# Editing a nanobody against the Pam3 plug gp18 domain

An arginine stands out on one strand of the target, the cyanophage baseplate Pam3 plug gp18 domain-containing protein from *Azospirillum baldaniorum*. The starting nanobody engaged both its backbone and its charge. All structures and outcomes here are model predictions, untested by experiment.

Target sequence: MAEFEIPTIPAAQRMTITLGGTIYQLAIDWNGAASCWVLDITDQGGLGLVQGVPLVTGVNLLEQVGYLLIGGARAEILVQSDNNPDLVPSYETLGSTGHLYFTTP

Starting nanobody, numbered sequentially rather than by an antibody scheme: QVQLQESGGGLVQAGGSLRLSCAGSGRVMRMNYLAWFRQAPGKEREFVSSITLGIETLVYRDSVKGRFTIARDNAANAVYLQMNSLKPEDTAVYYCAAGKGPGEQRYWGQGTQVTVSS

The predicted pose of the binder on its target:
Amino acid sequence: MAEFEIPTIPAAQRMTITLGGTIYQLAIDWNGAASCWVLDITDQGGLGLVQGVPLVTGVNLLEQVGYLLIGGARAEILVQSDNNPDLVPSYETLGSTGHLYFTTP
Amino acid sequence: QVQLQESGGGLVQAGGSLRLSCAGSGRVMRMNYLAWFRQAPGKEREFVSSITLGIETLVYRDSVKGRFTIARDNAANAVYLQMNSLKPEDTAVYYCAAGKGPGEQRYWGQGTQVTVSS
Repeated sequence: MAEFEIPTIPAAQRMTITLGGTIYQLAIDWNGAASCWVLDITDQGGLGLVQGVPLVTGVNLLEQVGYLLIGGARAEILVQSDNNPDLVPSYETLGSTGHLYFTTP
Repeated sequence: QVQLQESGGGLVQAGGSLRLSCAGSGRVMRMNYLAWFRQAPGKEREFVSSITLGIETLVYRDSVKGRFTIARDNAANAVYLQMNSLKPEDTAVYYCAAGKGPGEQRYWGQGTQVTVSS
């Protein structure tokens, strides 16, 4: 199992990230009505793989795309906070105590 | 005692371009996380862009995505910020930072002024 932090900031952000040799586009925005950060993932062709998924703890954010293999294996994206891994990141804590991780078997 | 040094700032008209450079020792420039921040008068310092070496990741504040490009030159021990389509709201002192990751910036430059006139 390998675990890597996806760097985040407490602001609307856009990133290009290479996972398992494939490039993806991530967008993270704050949903004020739901009081949570949300994640969108698209491939290089603009196909939405994941849309509007809350950055909450305790679940695999890639669960909806269970058919997606990264590096030949099913991967996970997880949210955890320092000292309390179940604490959902607030607006201010994303990127400081709240973290986004990419893991592979 | 200066571990990072920015250059390339200046005065430019809206719609123009500038390229900022950040140079430092090989040790500092090989840290996993290299980033650009900016601070406008009366405002808090804000993140602009970063690059990491582990899982290769380029991150941009949404307001600069598509206009700014971060790039690293390992041979020159430098990181660059190419800023295109500049707007007056991009006026700020731009700082380079290095560290292990987000929120763990250990080294900061002294800053370079970017002024965008309308």

That arginine, target R14, formed a salt bridge with binder D62. Binder E56, L58, Y60 and D62 made backbone hydrogen bonds with target T18, T16, R14 and A12, respectively, pairing like neighbouring β-strands. The starting design was the first lead. Below, edited residues belong to the binder and their contacts to the target.

## Trial 1: T52→D and T57→I

In CDR2, T52 grazed P7, while T57 packed against P7, M15 and I17. Computed binding fell sharply. The model could not place the variant reliably, perhaps because aspartate brought charge beside a nonpolar patch.

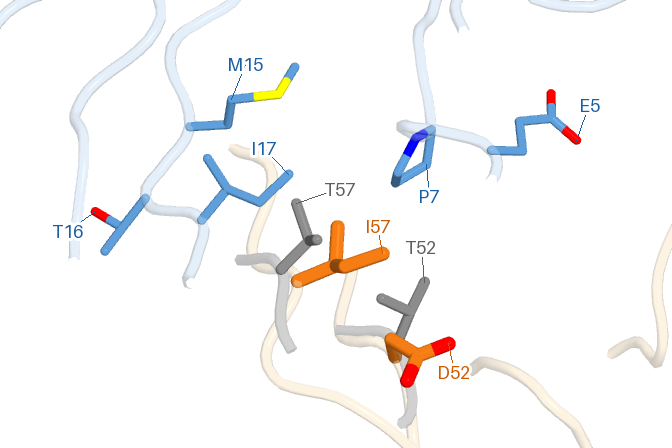
T52→D and T57→I overlaid on the earlier pose near target P7, M15 and I17, with old side chains gray, new ones orange and target residues blue. In every panel, a dashed line is a polar contact in that particular model; a bond that most other predictions lack is treated as absent in the text.

## Trial 2: V28→F and I55→P

V28 in CDR1 had no lasting contact; I55 in CDR2 lay against F4, I17, L19 and F102. The variant was predicted to bind better and became the current lead. F28 stayed off the interface, and P55 kept every partner except F102. Proline may have stiffened the loop while remaining nonpolar, though either edit could be responsible.

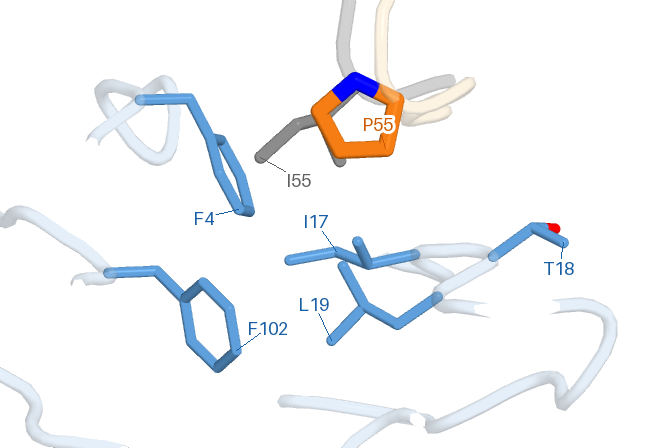
I55→P beside target F4, I17, L19 and F102.

## Trial 3: L58→N and V59→P

In CDR2, L58 paired with the T16 backbone and V59 rested on P7 and M15. By the model, this variant was far less likely to bind. No dependable pose emerged. Proline lacks an amide hydrogen and restricts the backbone, so it plausibly distorted the strand.

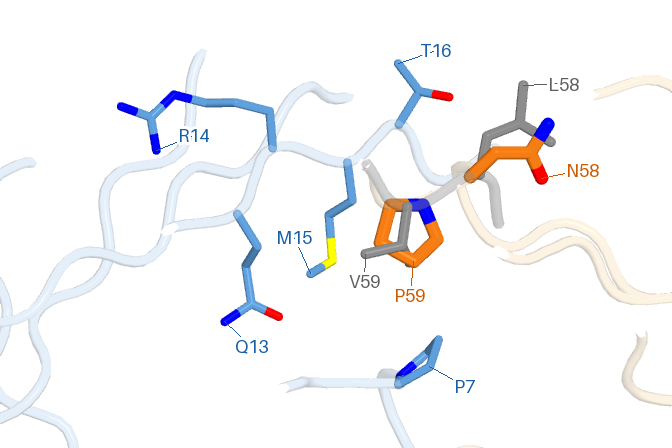
L58→N and V59→P overlaid on the earlier pose near target P7, M15 and T16.

## Trial 4: R30→S and G103→S

R30 in CDR1 had no persistent partner, and G103 in CDR3 brushed G95. Computed binding went up, and the current lead took on both edits. S30 remained out of contact, but S103 hydrogen-bonded to E5 and H99, and binder P102 gained packing on E5. The new hydroxyl is the likelier cause, although it was not tested alone.

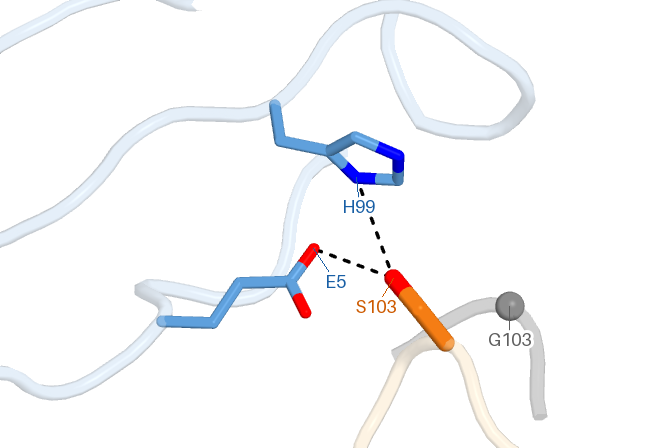
G103→S near target E5 and H99, with the old binder overlaid on the new pose.

## Trial 5: M29→S and E56→L

M29 in CDR1 made no regular contact; E56 in CDR2 paired with the T18 backbone. The combination was predicted to be severely damaging. Its placement was uncertain. Leucine can make the same backbone bond, so the contacts leave this unexplained.

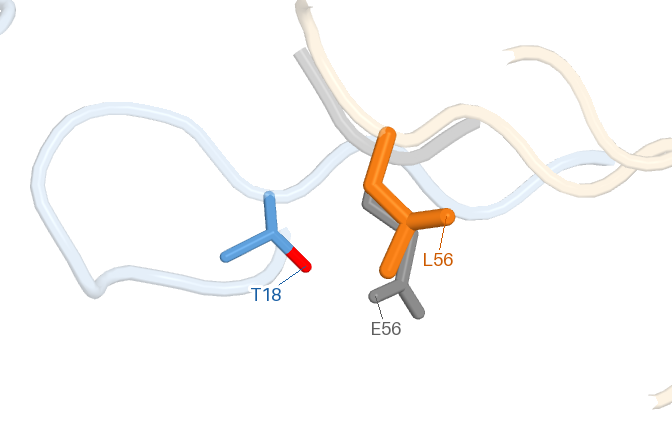
E56→L overlaid on the earlier pose beside target T18.

## Trial 6: T57→I and E104→G

In the current lead, T57 packed on I17, while E104 in CDR3 had no stable partner. Computed binding went down. I57 reached F4 and P7 as well as I17, but binder P55 lost I17; G104 made no steady contact. Isoleucine may have crowded its neighbour, or glycine may have loosened CDR3.

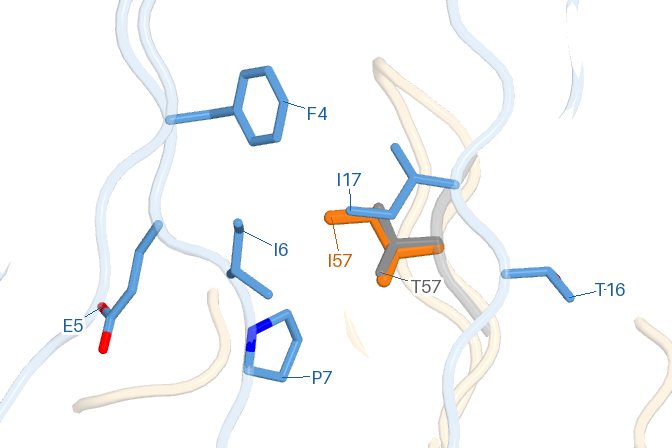
T57→I among target F4, P7 and I17.

## Trial 7: S50→F and P102→W

S50 in CDR2 skimmed P7, and P102 in CDR3 sat against E5 and P7. The model predicted much worse binding. It found no convincing arrangement, suggesting too little room around P7 for two added aromatics.

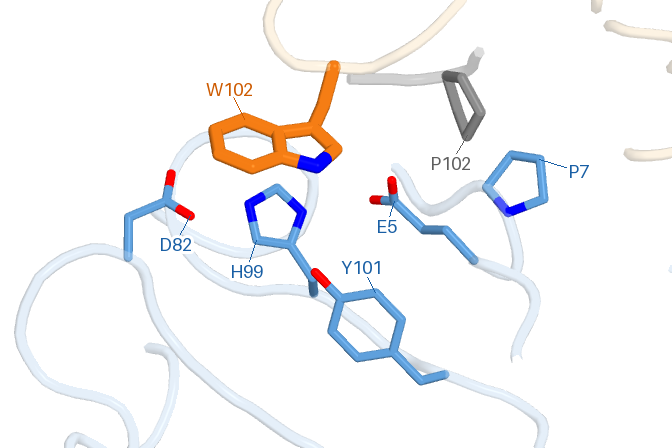
P102→W overlaid on the earlier pose near target E5, P7 and H99.

## Trial 8: L58→V and S103→K

L58 paired with T16, and S103 bonded to E5 and H99. This variant was less likely to bind, by the model. V58 preserved the backbone bond, but binder V59 lost P7. K103 bonded to and packed on H99 while losing E5, perhaps being too long to bridge both.

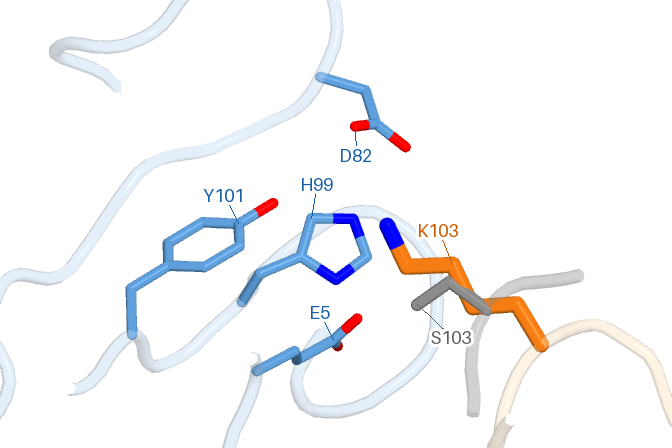
S103→K near target E5, D82 and H99.

## Trial 9: E56→V and S103→D

E56 held the T18 backbone, while S103 linked E5 and H99. Computed binding dropped steeply. No trustworthy pose remained. Aspartate could have repelled E5, and losing the binder's glutamate may also have mattered.

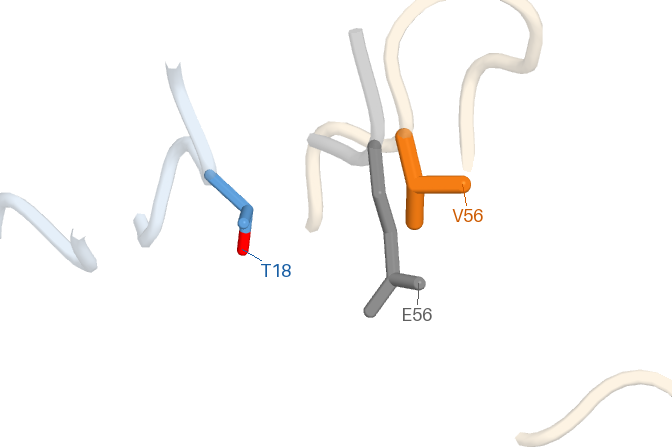
E56→V overlaid on the earlier pose beside target T18.

## Trial 10: G54→E and E56→L

G54 in CDR2 lightly touched F4, near E56's bond to T18. Predicted binding was far worse. The complex was left uncertain. The loop may need glycine's flexibility, but E56→L had also accompanied a large loss in trial 5.

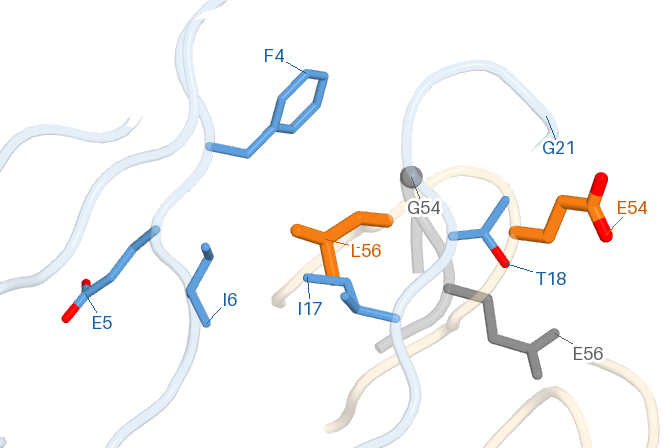
G54→E and E56→L near target F4, I17 and T18.

## Trial 11: P55→F and S103→M

P55 nestled against F4, I17 and L19, and S103 bonded to E5 and H99. The model rated these edits highly damaging. It settled on no reliable pose. Phenylalanine may have overfilled the patch, while methionine could not replace serine's hydroxyl.

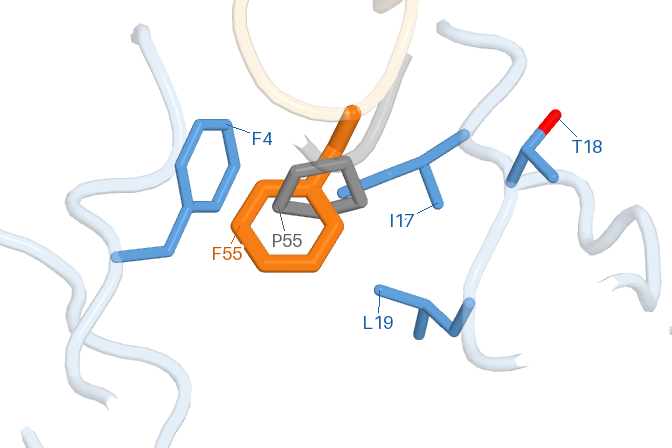
P55→F beside target F4, I17 and L19.

## Trial 12: Y33→W and S50→D

Y33 in CDR1 and S50 both just reached P7. The variant was much less likely to bind, by the model. Its position was unresolved, possibly because extra bulk and charge were poorly accommodated beside the nonpolar proline.

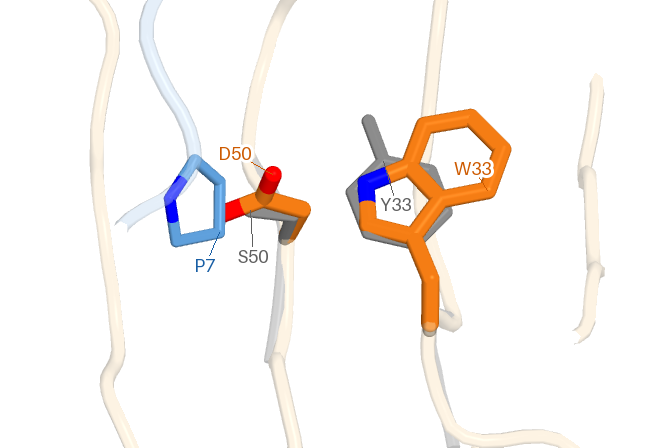
Y33→W and S50→D overlaid on the earlier pose near target P7.

## Trial 13: S50→A and L58→F

S50 grazed P7, and L58 paired with T16. A large fall in computed binding followed. The nanobody shifted: F58 paired with T18 instead, A50 had no steady contact, and binder D62 stopped packing on R14. The strand apparently slipped out of register, though which edit drove this is unclear.

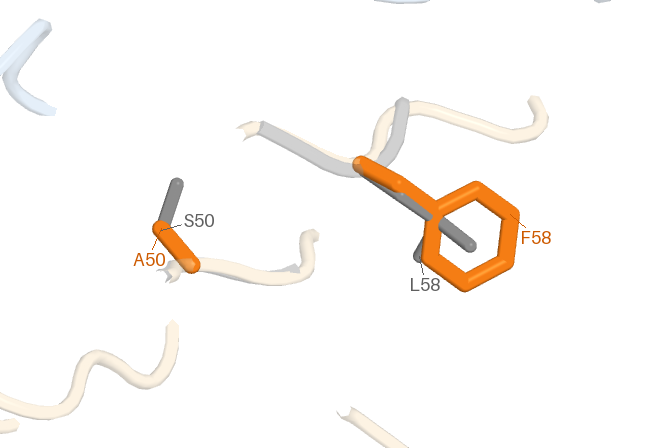
S50→A and L58→F with the old binder overlaid on the new pose and no target residue close enough to draw.

## Trial 14: E56→V and S103→N

E56 bonded to the T18 backbone, and S103 to E5 and H99. The pair was predicted to bind far worse. V56 retained its backbone bond, whereas N103 kept only H99. Losing E5 may have contributed, but trial 8 did so at less cost, casting suspicion on E56→V too.

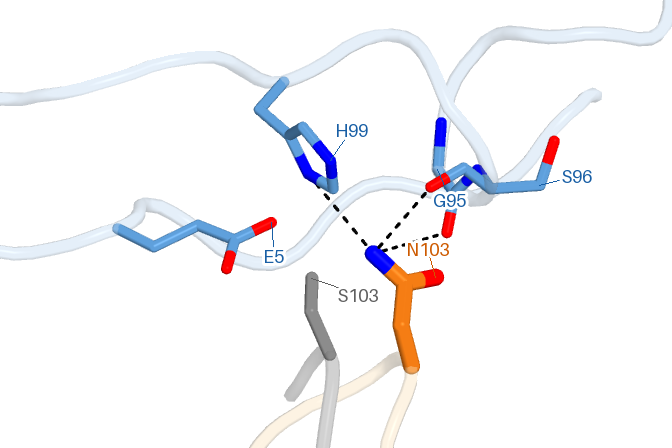
S103→N near target E5 and H99.

## Trial 15: E56→I and L58→P

E56 and L58 paired with T18 and T16, respectively. Computed binding plunged. The model offered no credible pose. Proline cannot donate a backbone hydrogen bond and probably disrupted the pairing, though E56 was lost too.

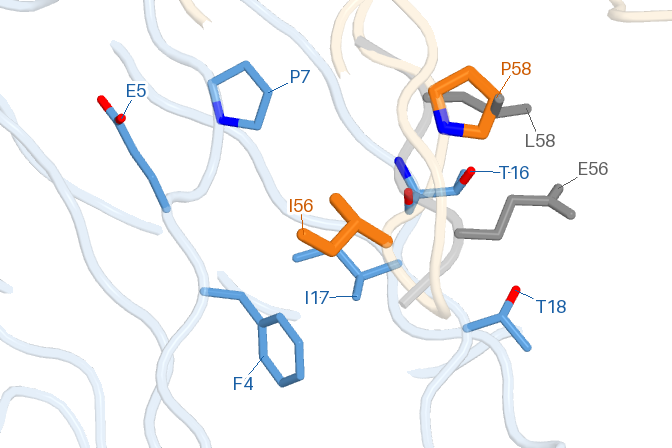
E56→I and L58→P overlaid on the earlier pose near target T16, I17 and T18.

## Trial 16: L58→E and S103→R

L58 engaged the T16 backbone, while S103 bridged E5 and H99. The edits were predicted to be damaging. E58 kept the backbone bond. R103 formed salt bridges with E5 and D82 and both bonded to and packed on H99, but binder P102 lost E5. Arginine's bulk may have offset its favourable charge, or glutamate may have suited the strand poorly.

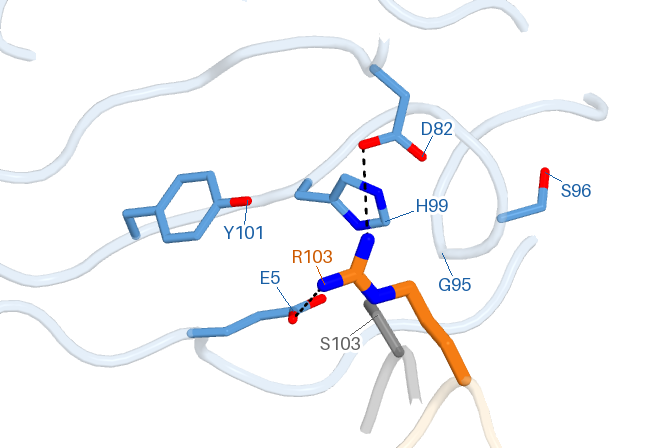
S103→R near target E5, D82 and H99.

## The final design

The best design came from trial 4 and carried V28→F, R30→S, I55→P and G103→S. It was predicted to bind far better than the start, with a confidently modelled interface.

Final sequence: QVQLQESGGGLVQAGGSLRLSCAGSGRFMSMNYLAWFRQAPGKEREFVSSITLGPETLVYRDSVKGRFTIARDNAANAVYLQMNSLKPEDTAVYYCAAGKGPSEQRYWGQGTQVTVSS

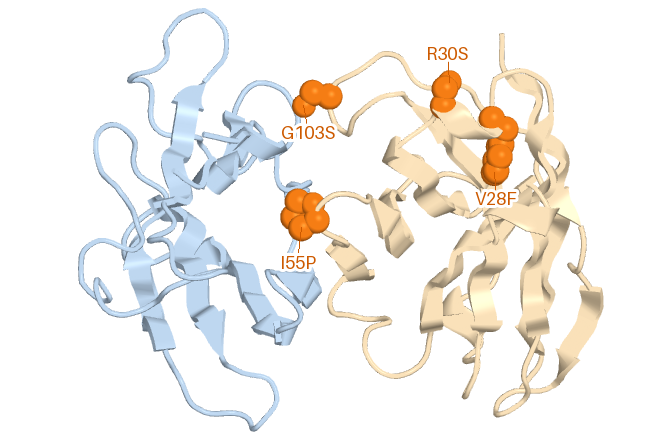
The final complex, with the target pale blue, the binder pale orange and the changed side chains as orange spheres.

## What this target wants from a binder

The predictions favour a strand paired in register with target A12 to T18 through binder E56, L58, Y60 and D62. Acidic D62 complements target R14, against which binder K65 also packs. Compact, largely nonpolar side chains suit the adjoining surface: binder P55 on target F4, I17 and L19, T57 on I17, and V59 on P7 and M15. Binder F47 covers target I9. In CDR3, the model favours P102 against target E5 and P7, followed by a small hydroxyl at 103 bridging target E5 and H99.

The predictions discourage proline at binder 58 or 59, added bulk or charge around target P7, and larger residues at binder 103. Every variant with a hydrophobic replacement for binder E56 also fared far worse. Because all edits came in pairs, these preferences remain inferences.